The target is a bacterial thioredoxin domain-containing protein.

Target sequence: MPSGAILMETVWICSAAMARTASTMLALGTPLPAFRLARVNGDKVNGVQVKADTFASTDFEQKPILLMVLCAHCPFVKHIEPEITRLENDFASQVQFVGLSSNSLITHPQDGPAQLAEQAQRHGWAFPYLLDDQQVLAKSLQAACTPEFYLFSQDSKDSSPTLQYRGQLDSSRPGNNQPLNGSDLRAALNAVLTGTSVSQKQVASVGCNVKWNPGQEPEWFG

Starting minibinder: MTQEELVRRFFELATPEEVADMVDFFRSLRYGEDLPEEAFDRAMLTLWEALQRYGAKLGLSAGELLDEIYEFFQSGDDESVEAVFDLMEEKAAQ

Predicted complex (target, then binder):
């Protein structure tokens, strides 16, 4: 026995930089959720997005569909914006890209539709960038953070698209010196496009938590 | 005006309280240092309001100014970035 000393448990470690929230890792094989949402980067009438300028879950033109949960001001999203542009340039002819922003307009007006439209314009993004202001699509994806990536594809032309990949873009983070090259997501895109198996080693995306409307936080929030 | 000069001018226009709210956020952005969620949320609100208030004086929209500031901290050389952190820390202590 120790000479009269009482052993003390020590609680270690600082909180992570900006509460880094990991993806919930939605189950592979989940069907593409139904949605129809307004584009922030489409045509405007009197400065207001018109309802006819929308994108729906049925509009994917029989391509694999990549949903990206983004925002205008998250440092994790801003860090990867150049690679999102390169991904669109490299894959948009073969993959339907879709961005969505689900951050609460009540608490985070800096992520509002005008700011999202300006973000898309500055980065040359042509893909539909959708306003998920009721947060229904984010909840269907069990989204937790920005950025998140969800790749759906059909097993056959008569089937509904199902989830094949959800995970990080790559291991690059603000301040960590890892190359921003899209390696994890690009591997998944290429596997789907060549009809080969997507890797089972899918690493959760991490980022800022989704900013839920007050009082409507999902069970996985926190 | 160079990107560094623009960023310095922004933090010179900001109040000591505004700079105190933001300095640790930009250290987290540059070096990956820990930042509690409350501090992140406060910094982002303060930053957005400051971008709106001071952007016109600098000839930029809030979004344009944000992009310049983020790029400077993410991609600027260590000497330039640390000089701006020294400015911010001195300002915050006023």
């Amino acid at each position: 026995m120790p000479s009269g000393a009482i052993l003390m448990e020590t609680v270690w470690i600082c909180s992570a930089a900006m509460a880094r929230t990991a993806s919930t890792m939605l189950a592979l094989g989940t069907p593409l959720p139904a949605f129809r949402l307004a584009r922030v980067n489409g045509d405007k009438v009197n400065g207001v997005q018109v309802k006819a300028d929308t994108f729906a879950s049925t509009d994917f033109e029989q391509k694999p569909i990549l949903l990206m949960v983004l925002c205008a001001h998250c440092p994790f999203v801003k860090h990867i914006e150049p690679e999102i542009t390169r991904l669109e340039n490299d894959f948009a002819s073969q993959v339907q890209f879709v961005g969505l922003s689900s951050n609460s307009l009540i608490t985070h007006p800096q992520d509002g539709p005008a700011q999202l439209a300006e973000q898309a314009q500055r980065h040359g993004w042509a893909f539909p960038y959708l306003l998920d202001d009721q947060q229904v699509l984010a909840k269907s994806l069990q989204a937790a953070c920005t950025p998140e990536f969800y790749l759906f594809s059909q097993d056959s032309k008569d089937s509904s698209p199902t989830l094949q990949y959800r995970g990080q873009l790559d291991s690059s983070r603000p301040g960590n010196n890892q190359p921003l090259n899209g390696s994890d997501l690009r591997a998944a895109l290429n596997a789907v496009l060549t009809g080969t198996s997507v890797s089972q080693k899918q690493v959760a995306s991490v980022g800022c938590n989704v900013k839920w409307n007050p009082g409507q936080e999902p069970e996985w929030f926190g | 005006m160079t990107q560094e000069e623009l960023v310095r001018r922004f933090f010179e226009l900001a109040t000591p309280e505004e700079v105190a709210d933001m300095v640790d956020f930009f250290r987290s952005l540059r070096y990956g240092e820990d930042l509690p969620e409350e501090a992140f949320d406060r910094a982002m609100l303060t930053l957005w309001e400051a971008l709106q208030r001071y952007g016109a004086k600098l000839g930029l929209s809030a979004g344009e100014l944000l992009d310049e500031i983020y790029e400077f901290f993410q991609s600027g050389d260590d000497e330039s970035v640390e000089a701006v952190f020294d400015l911010m820390e001195e300002k915050a202590a006023q």

All structures and outcomes here are computed predictions, not measurements, and real binding may differ.

Binder Tyr31 grazes target Gly175, and binder Leu66 rests against target His73 and Lys78. If we make Tyr31His/Leu66Glu, do we lose affinity?

No, predicted affinity rises greatly, and this becomes the best design so far. His31 makes no lasting contact, while Glu66 hydrogen-bonds to target His73 and forms a salt bridge with Lys78. An acid probably suits these polar neighbours, though neither substitution is tested alone.

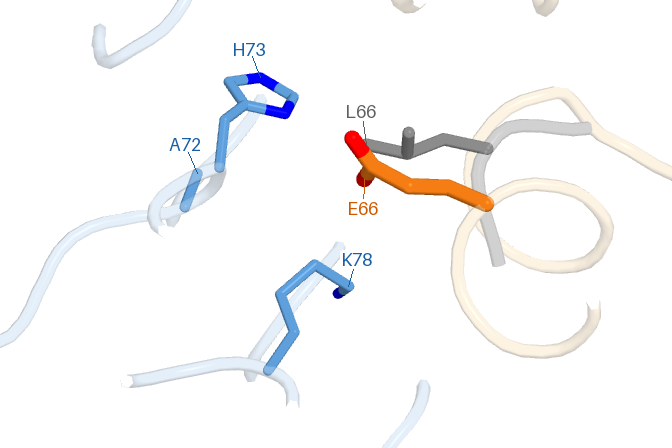
Leu66Glu, with the old side chain gray, the new one orange, and target Ala72, His73 and Lys78 blue. Here and below, any dashes link polar atoms that lie close in one sampled model; the text goes by what most predictions agree on, which may be fewer bonds.

Binder Gly32 brushes target Arg20. Binder Asp67 pairs with target Lys78 and Arg122 and hydrogen-bonds to His123, near the like-charged Glu81. What does Gly32Ile/Asp67Tyr do to binding?

It severely impairs predicted binding, and no reliable pose emerges. Losing the charge pairs, or the loop glycine's flexibility, could be responsible.

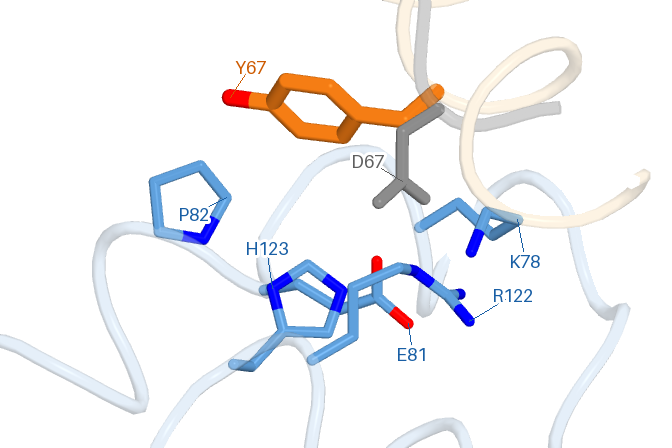
Asp67Tyr laid onto the earlier pose, beside target Lys78, Glu81, Arg122 and His123.

Binder Phe40, in helix 3, lies against target Ala19 and Pro75, while binder Glu64 just reaches target Arg122. Briefly, how does Phe40Glu/Glu64Asp change binding?

It sharply erodes modelled binding. Glu40 meets target Met18 instead, and Asp64 stays marginal. Putting a charge on a nonpolar patch is the likelier cause.

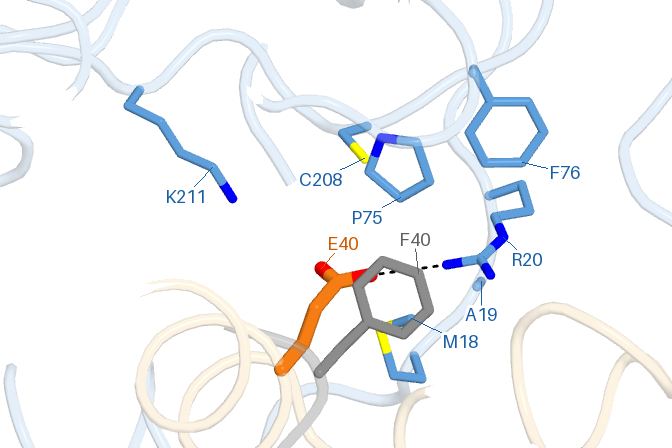
Phe40Glu among target Met18, Ala19, Pro75 and Cys208.

Binder Glu33 has no steady partner, and binder Asp41 forms a salt bridge with target Lys211. Does Glu33Asp/Asp41Asn represent an improvement?

No, predicted binding is about the same, and the pair is not kept. Asp33 skims target Ala17 and Asn41 loses the bridge, which therefore seems dispensable.

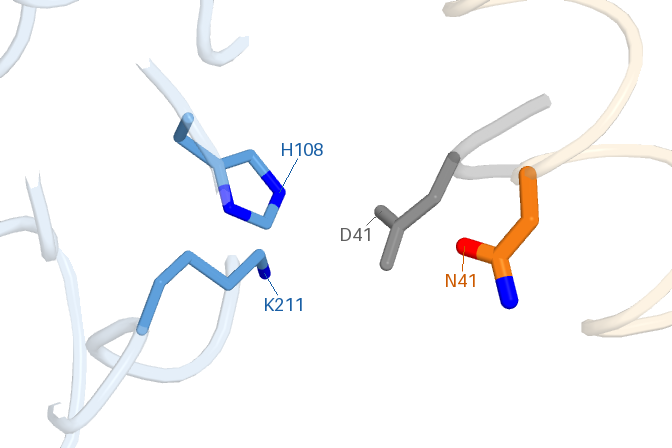
Asp41Asn with target His108 and Lys211.

In binder helix 3, Met44 leans on target Pro75 and Leu45 grazes target Gln110. Could Met44Phe/Leu45Ile cost the binder some grip?

Yes, the predicted grip loosens greatly. Phe44 lies against target His73 instead, and Ile45 loses touch. A rigid ring may fit poorly where a flexible chain sat, or the branched isoleucine may strain the helix.

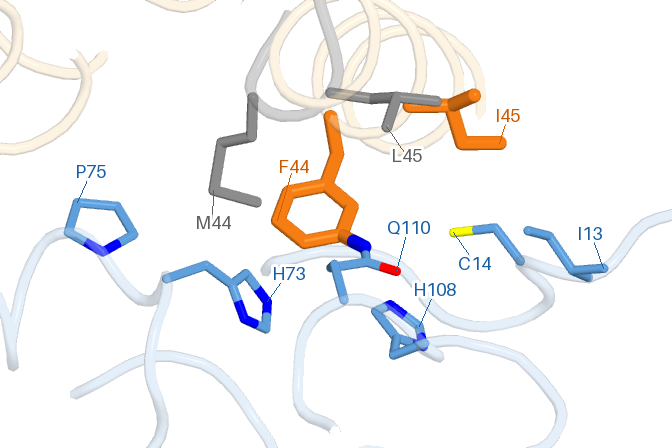
Met44Phe/Leu45Ile with target His73, Pro75, His108 and Gln110.

Binder Ser61 brushes target Glu118, and binder Glu66 holds target His73 and Lys78. If we make Ser61Thr/Glu66Tyr, do we lose affinity?

No, expected affinity holds about level, and the best design so far stands. Thr61 hydrogen-bonds to target Glu118, while Tyr66 lies against target His73 and Lys78 and bonds to the His73 backbone. These contacts may offset the lost salt bridge.

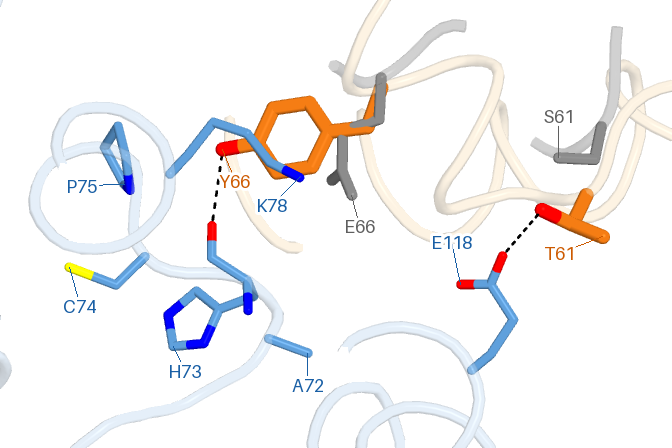
Ser61Thr/Glu66Tyr with target His73, Lys78 and Glu118.

Binder Phe25 and Tyr70 both press on target Pro75, and the tyrosine also meets target Lys78. What does Phe25Val/Tyr70Met do to binding?

It greatly impairs computed binding. Val25 falls out of contact, while Met70 keeps both partners. Removing two rings may thin the packing around the proline, but their shares cannot be separated.

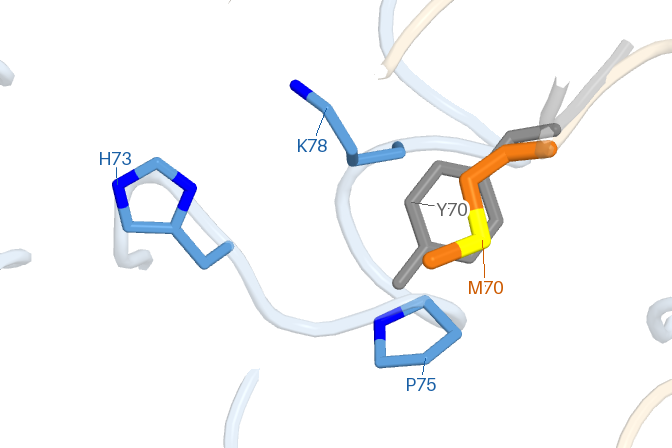
Tyr70Met with target His73, Pro75 and Lys78.

In binder helix 4, Glu66 engages target His73 and Lys78, and Tyr70 covers target Pro75 and Lys78. How does Glu66Val/Tyr70Thr change binding?

It erodes predicted binding badly, leaving no trustworthy pose. Both replacements are short and branched near the backbone, so they may lose reach and weaken the helix.

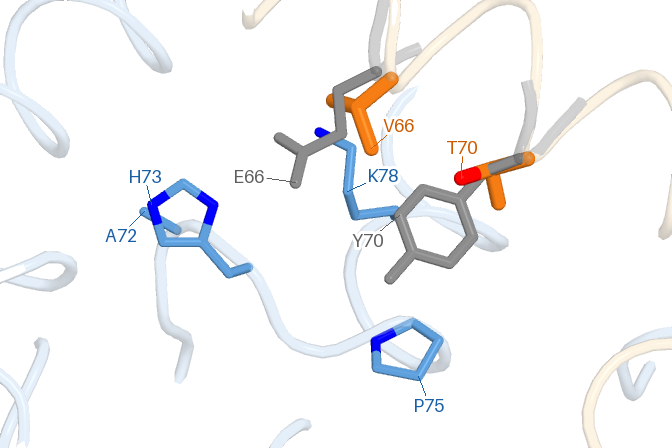
Glu66Val/Tyr70Thr laid onto the earlier pose, with target His73, Pro75 and Lys78.

The binder's loop residue Glu33 lacks a steady contact, whereas its Glu66 bonds to target His73 and Lys78. Is Glu33Phe/Glu66Phe an improvement?

No, modelled binding is neither clearly better nor worse, so neither is retained. Phe33 nestles against target Pro75, Phe76 and Pro174, while Phe66 only rests on target Lys78. New nonpolar packing may balance the lost polar bonds.

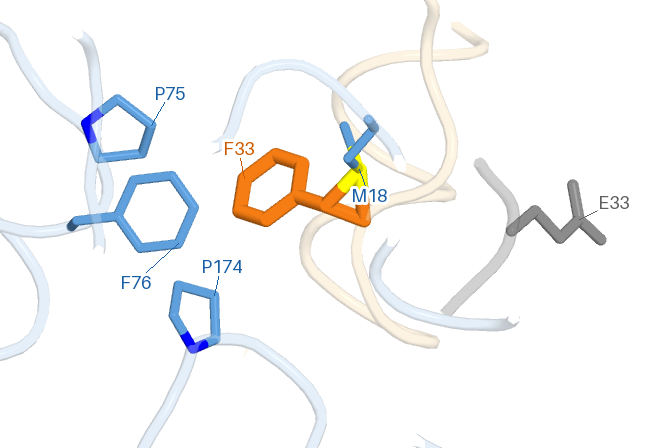
Glu33Phe with target Met18, Pro75, Phe76 and Pro174, the old binder laid onto the new pose.

Binder Trp48 spans target His73, Gln110 and Gln115, and binder Glu64 skims target Arg122. Could Trp48Arg/Glu64Met loosen the grip?

Yes, the predicted grip is far weaker. Arg48 finds no steady partner, Met64 meets target Phe221, and the binder shifts, losing its bonds to target Asn209 and Lys211. The broad tryptophan ring probably helps seat helix 3.

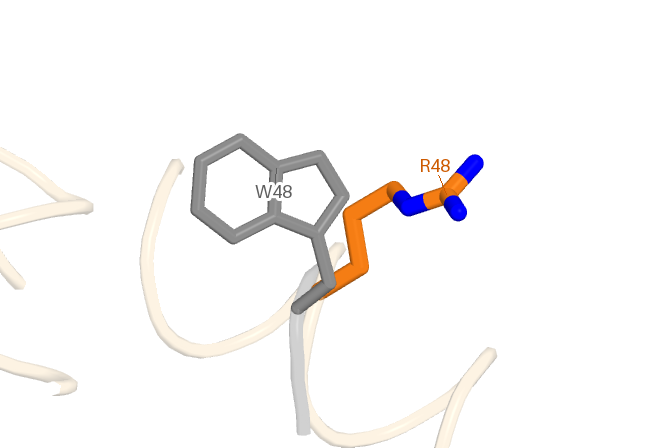
Trp48Arg, with the old binder laid onto the new pose.

Binder Asp41 pairs with target Lys211, and binder Gly63 lightly touches target Glu118 and Arg122. If we make Asp41Val/Gly63Gln, do we lose affinity?

Yes, predicted affinity falls steeply, and the pose is uncertain. Asn41 gave up the same bridge harmlessly, so crowding by Gln63 or a poor fit of valine seems more likely.

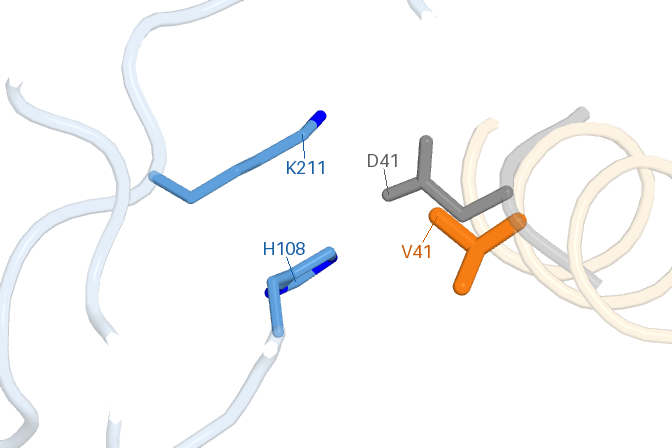
Asp41Val laid onto the earlier pose, near target His108 and Lys211.

Binder Asp34 grazes target Met18, while binder Glu66 reaches target His73 and Lys78. What does Asp34Gly/Glu66Asp do to binding?

It strongly impairs expected binding, with no dependable placement of the binder. Aspartate keeps the charge but may be too short, and glycine may slacken the loop.

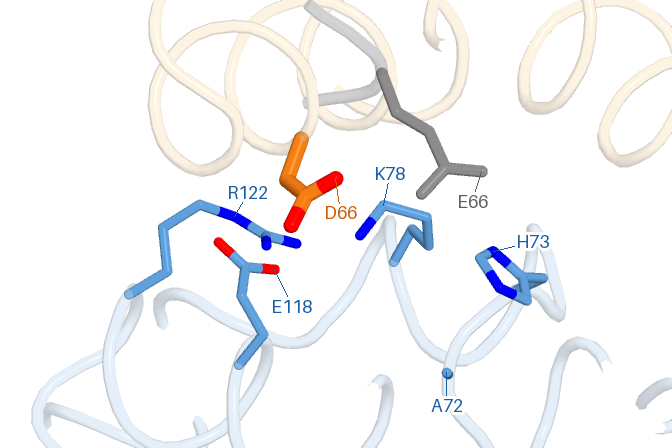
Glu66Asp laid onto the earlier pose, near target His73 and Lys78.

Binder Phe25 sits on target Pro75, and binder Leu45 brushes target Gln110. In short, how does Phe25Arg/Leu45Ser change binding?

It erodes predicted binding heavily. Arg25 only skims target His73 and Pro75, Ser45 still brushes Gln110, and binder Leu29 and Met44 both leave the proline. The new charge plausibly disrupts this nonpolar cluster, though serine may contribute.

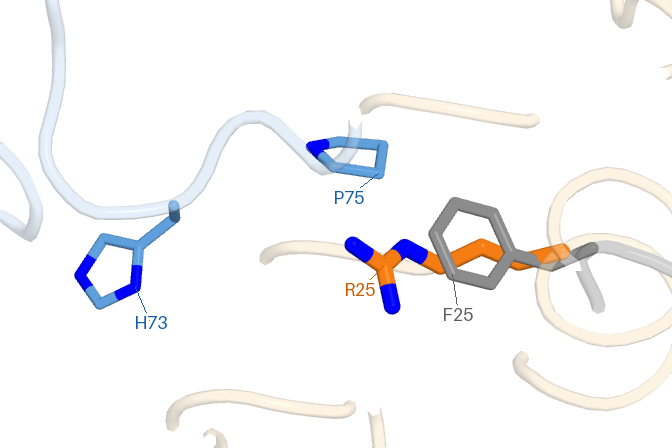
Phe25Arg with target His73 and Pro75.

Binder Asp41 bridges to target Lys211, and binder Met44 rests on target Pro75. Does Asp41Glu/Met44Gln represent an improvement?

Yes, predicted binding improves, and both substitutions join the best design so far. Glu41 keeps the bridge and adds a hydrogen bond to target His108, while Gln44 bonds to the backbone of target His73. The acid's longer reach and the flexible amide may both help.

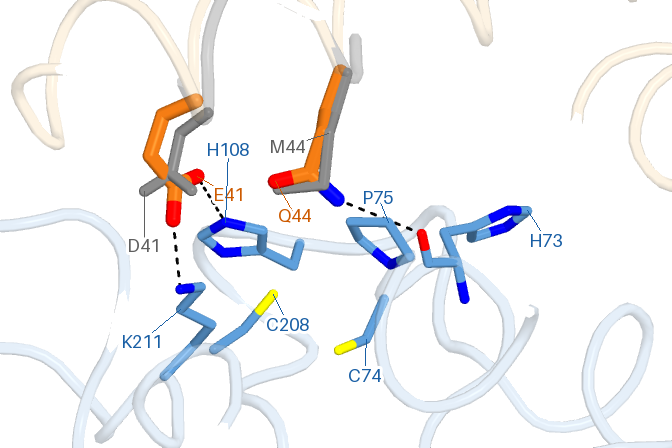
Asp41Glu/Met44Gln with target His73, Pro75, His108 and Lys211.

Binder Phe25 still contacts target Pro75, and binder Glu33 now grazes target Arg20. If we make Phe25Leu/Glu33Ser, do we lose affinity?

No, computed affinity is roughly preserved, though the pair is not adopted. Leu25 loses the proline contact, and the Ser33 backbone hydrogen-bonds to target Arg20. Either that bond compensates or the lost contact matters little here.

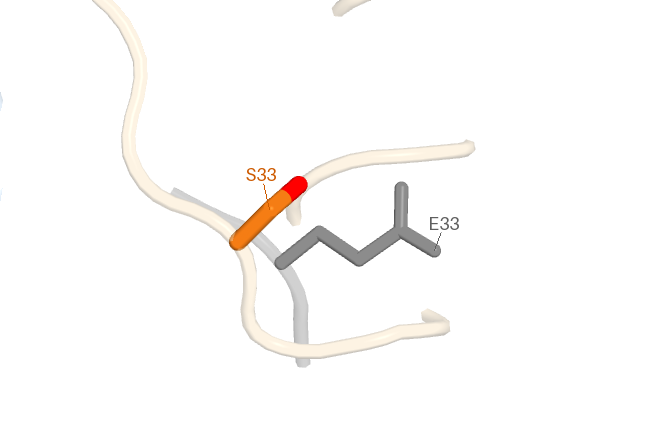
Glu33Ser in the binder's loop.

Binder Pro36, in the loop, just reaches target Ala17, and binder Phe25 lies on target Pro75. What does Phe25Leu/Pro36Phe do to binding?

It leaves predicted binding essentially unchanged and is set aside. Phe36 settles against target Ser15 and Ala16, while Leu25 again loses contact. Two level rounds suggest that leucine is tolerated at binder position 25.

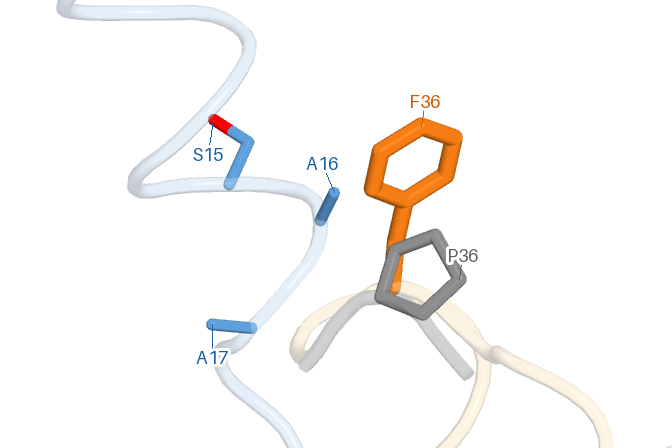
Pro36Phe with target Ser15, Ala16 and Ala17.

Binder Pro36 skims target Ala17, and binder Asp67 bonds to target Lys78, Arg122 and His123. How, briefly, does Pro36Gly/Asp67Asn change binding?

It greatly weakens modelled binding. Gly36 makes no lasting contact, Asn67 merely rests on target Arg122, and bonds to target Asn209 and His108 disappear. Asparagine keeps aspartate's size, pointing to the lost charge, although a floppier loop could also matter.

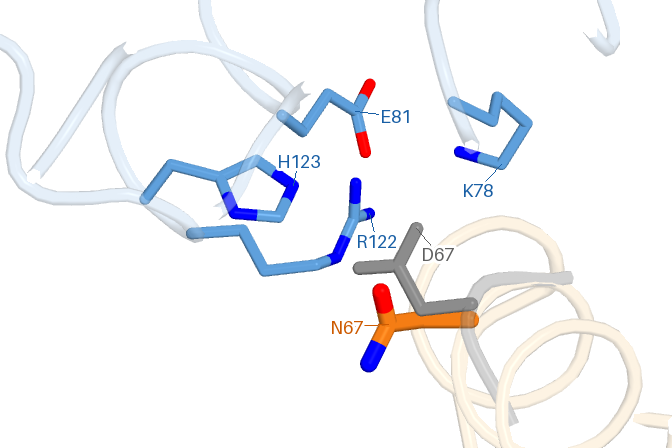
Asp67Asn with target Lys78, Glu81, Arg122 and His123.

Binder Thr46 has no steady target contact. Binder Gln74 lies against target His79 and Pro174, hydrogen-bonding to the histidine. How does Thr46Ser/Gln74Met change binding?

It boosts predicted binding, and both substitutions are kept. Ser46 remains out of contact, and Met74 keeps both neighbours without the hydrogen bond. A nonpolar chain may suit these rings, but the contacts alone do not explain the gain.

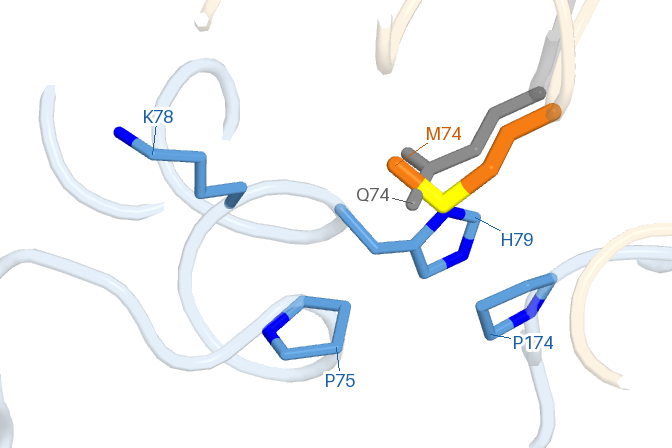
Gln74Met with target His79 and Pro174.

The best design overall carries Tyr31His/Asp41Glu/Met44Gln/Thr46Ser/Leu66Glu/Gln74Met and is predicted to bind far better than the starting minibinder.

Final sequence: MTQEELVRRFFELATPEEVADMVDFFRSLRHGEDLPEEAFERAQLSLWEALQRYGAKLGLSAGELEDEIYEFFMSGDDESVEAVFDLMEEKAAQ

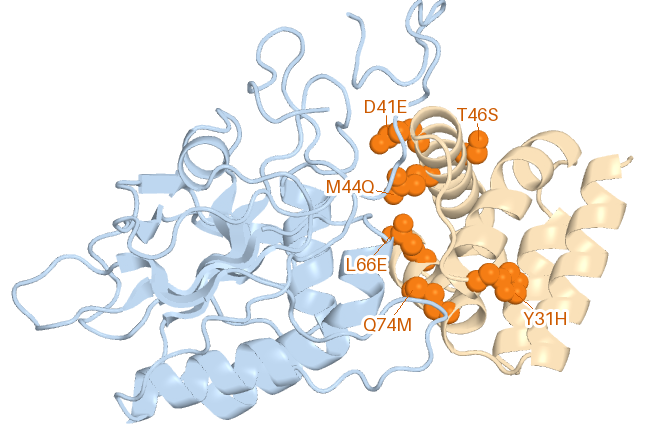
The final complex, target pale blue and binder pale orange, with the changed side chains as orange spheres.

The predictions favor a binder that surrounds target Pro75 with large nonpolar or aromatic side chains, here Phe25, Leu29, Phe40 and Tyr70, with leucine tolerated at 25. Binder Trp48 covers target His73, Gln110 and Gln115, and binder Met74 lies against target His79 and Pro174.

Around this patch they favor polar groups on the binder: Asp67 facing target Lys78 and Arg122, Glu41 facing target His108 and Lys211, and Gln44 at the target His73 backbone. Binder position 66 suits glutamate, though aromatic rings hold level when other contacts are gained.

Because substitutions come in pairs, each individual preference is an inference. With that caution, the predictions argue against charges at binder positions 25, 40 and 48, removing the acid at 67, short side chains at 66 and 70, a rigid ring at 44, and new glycines at 34 or 36.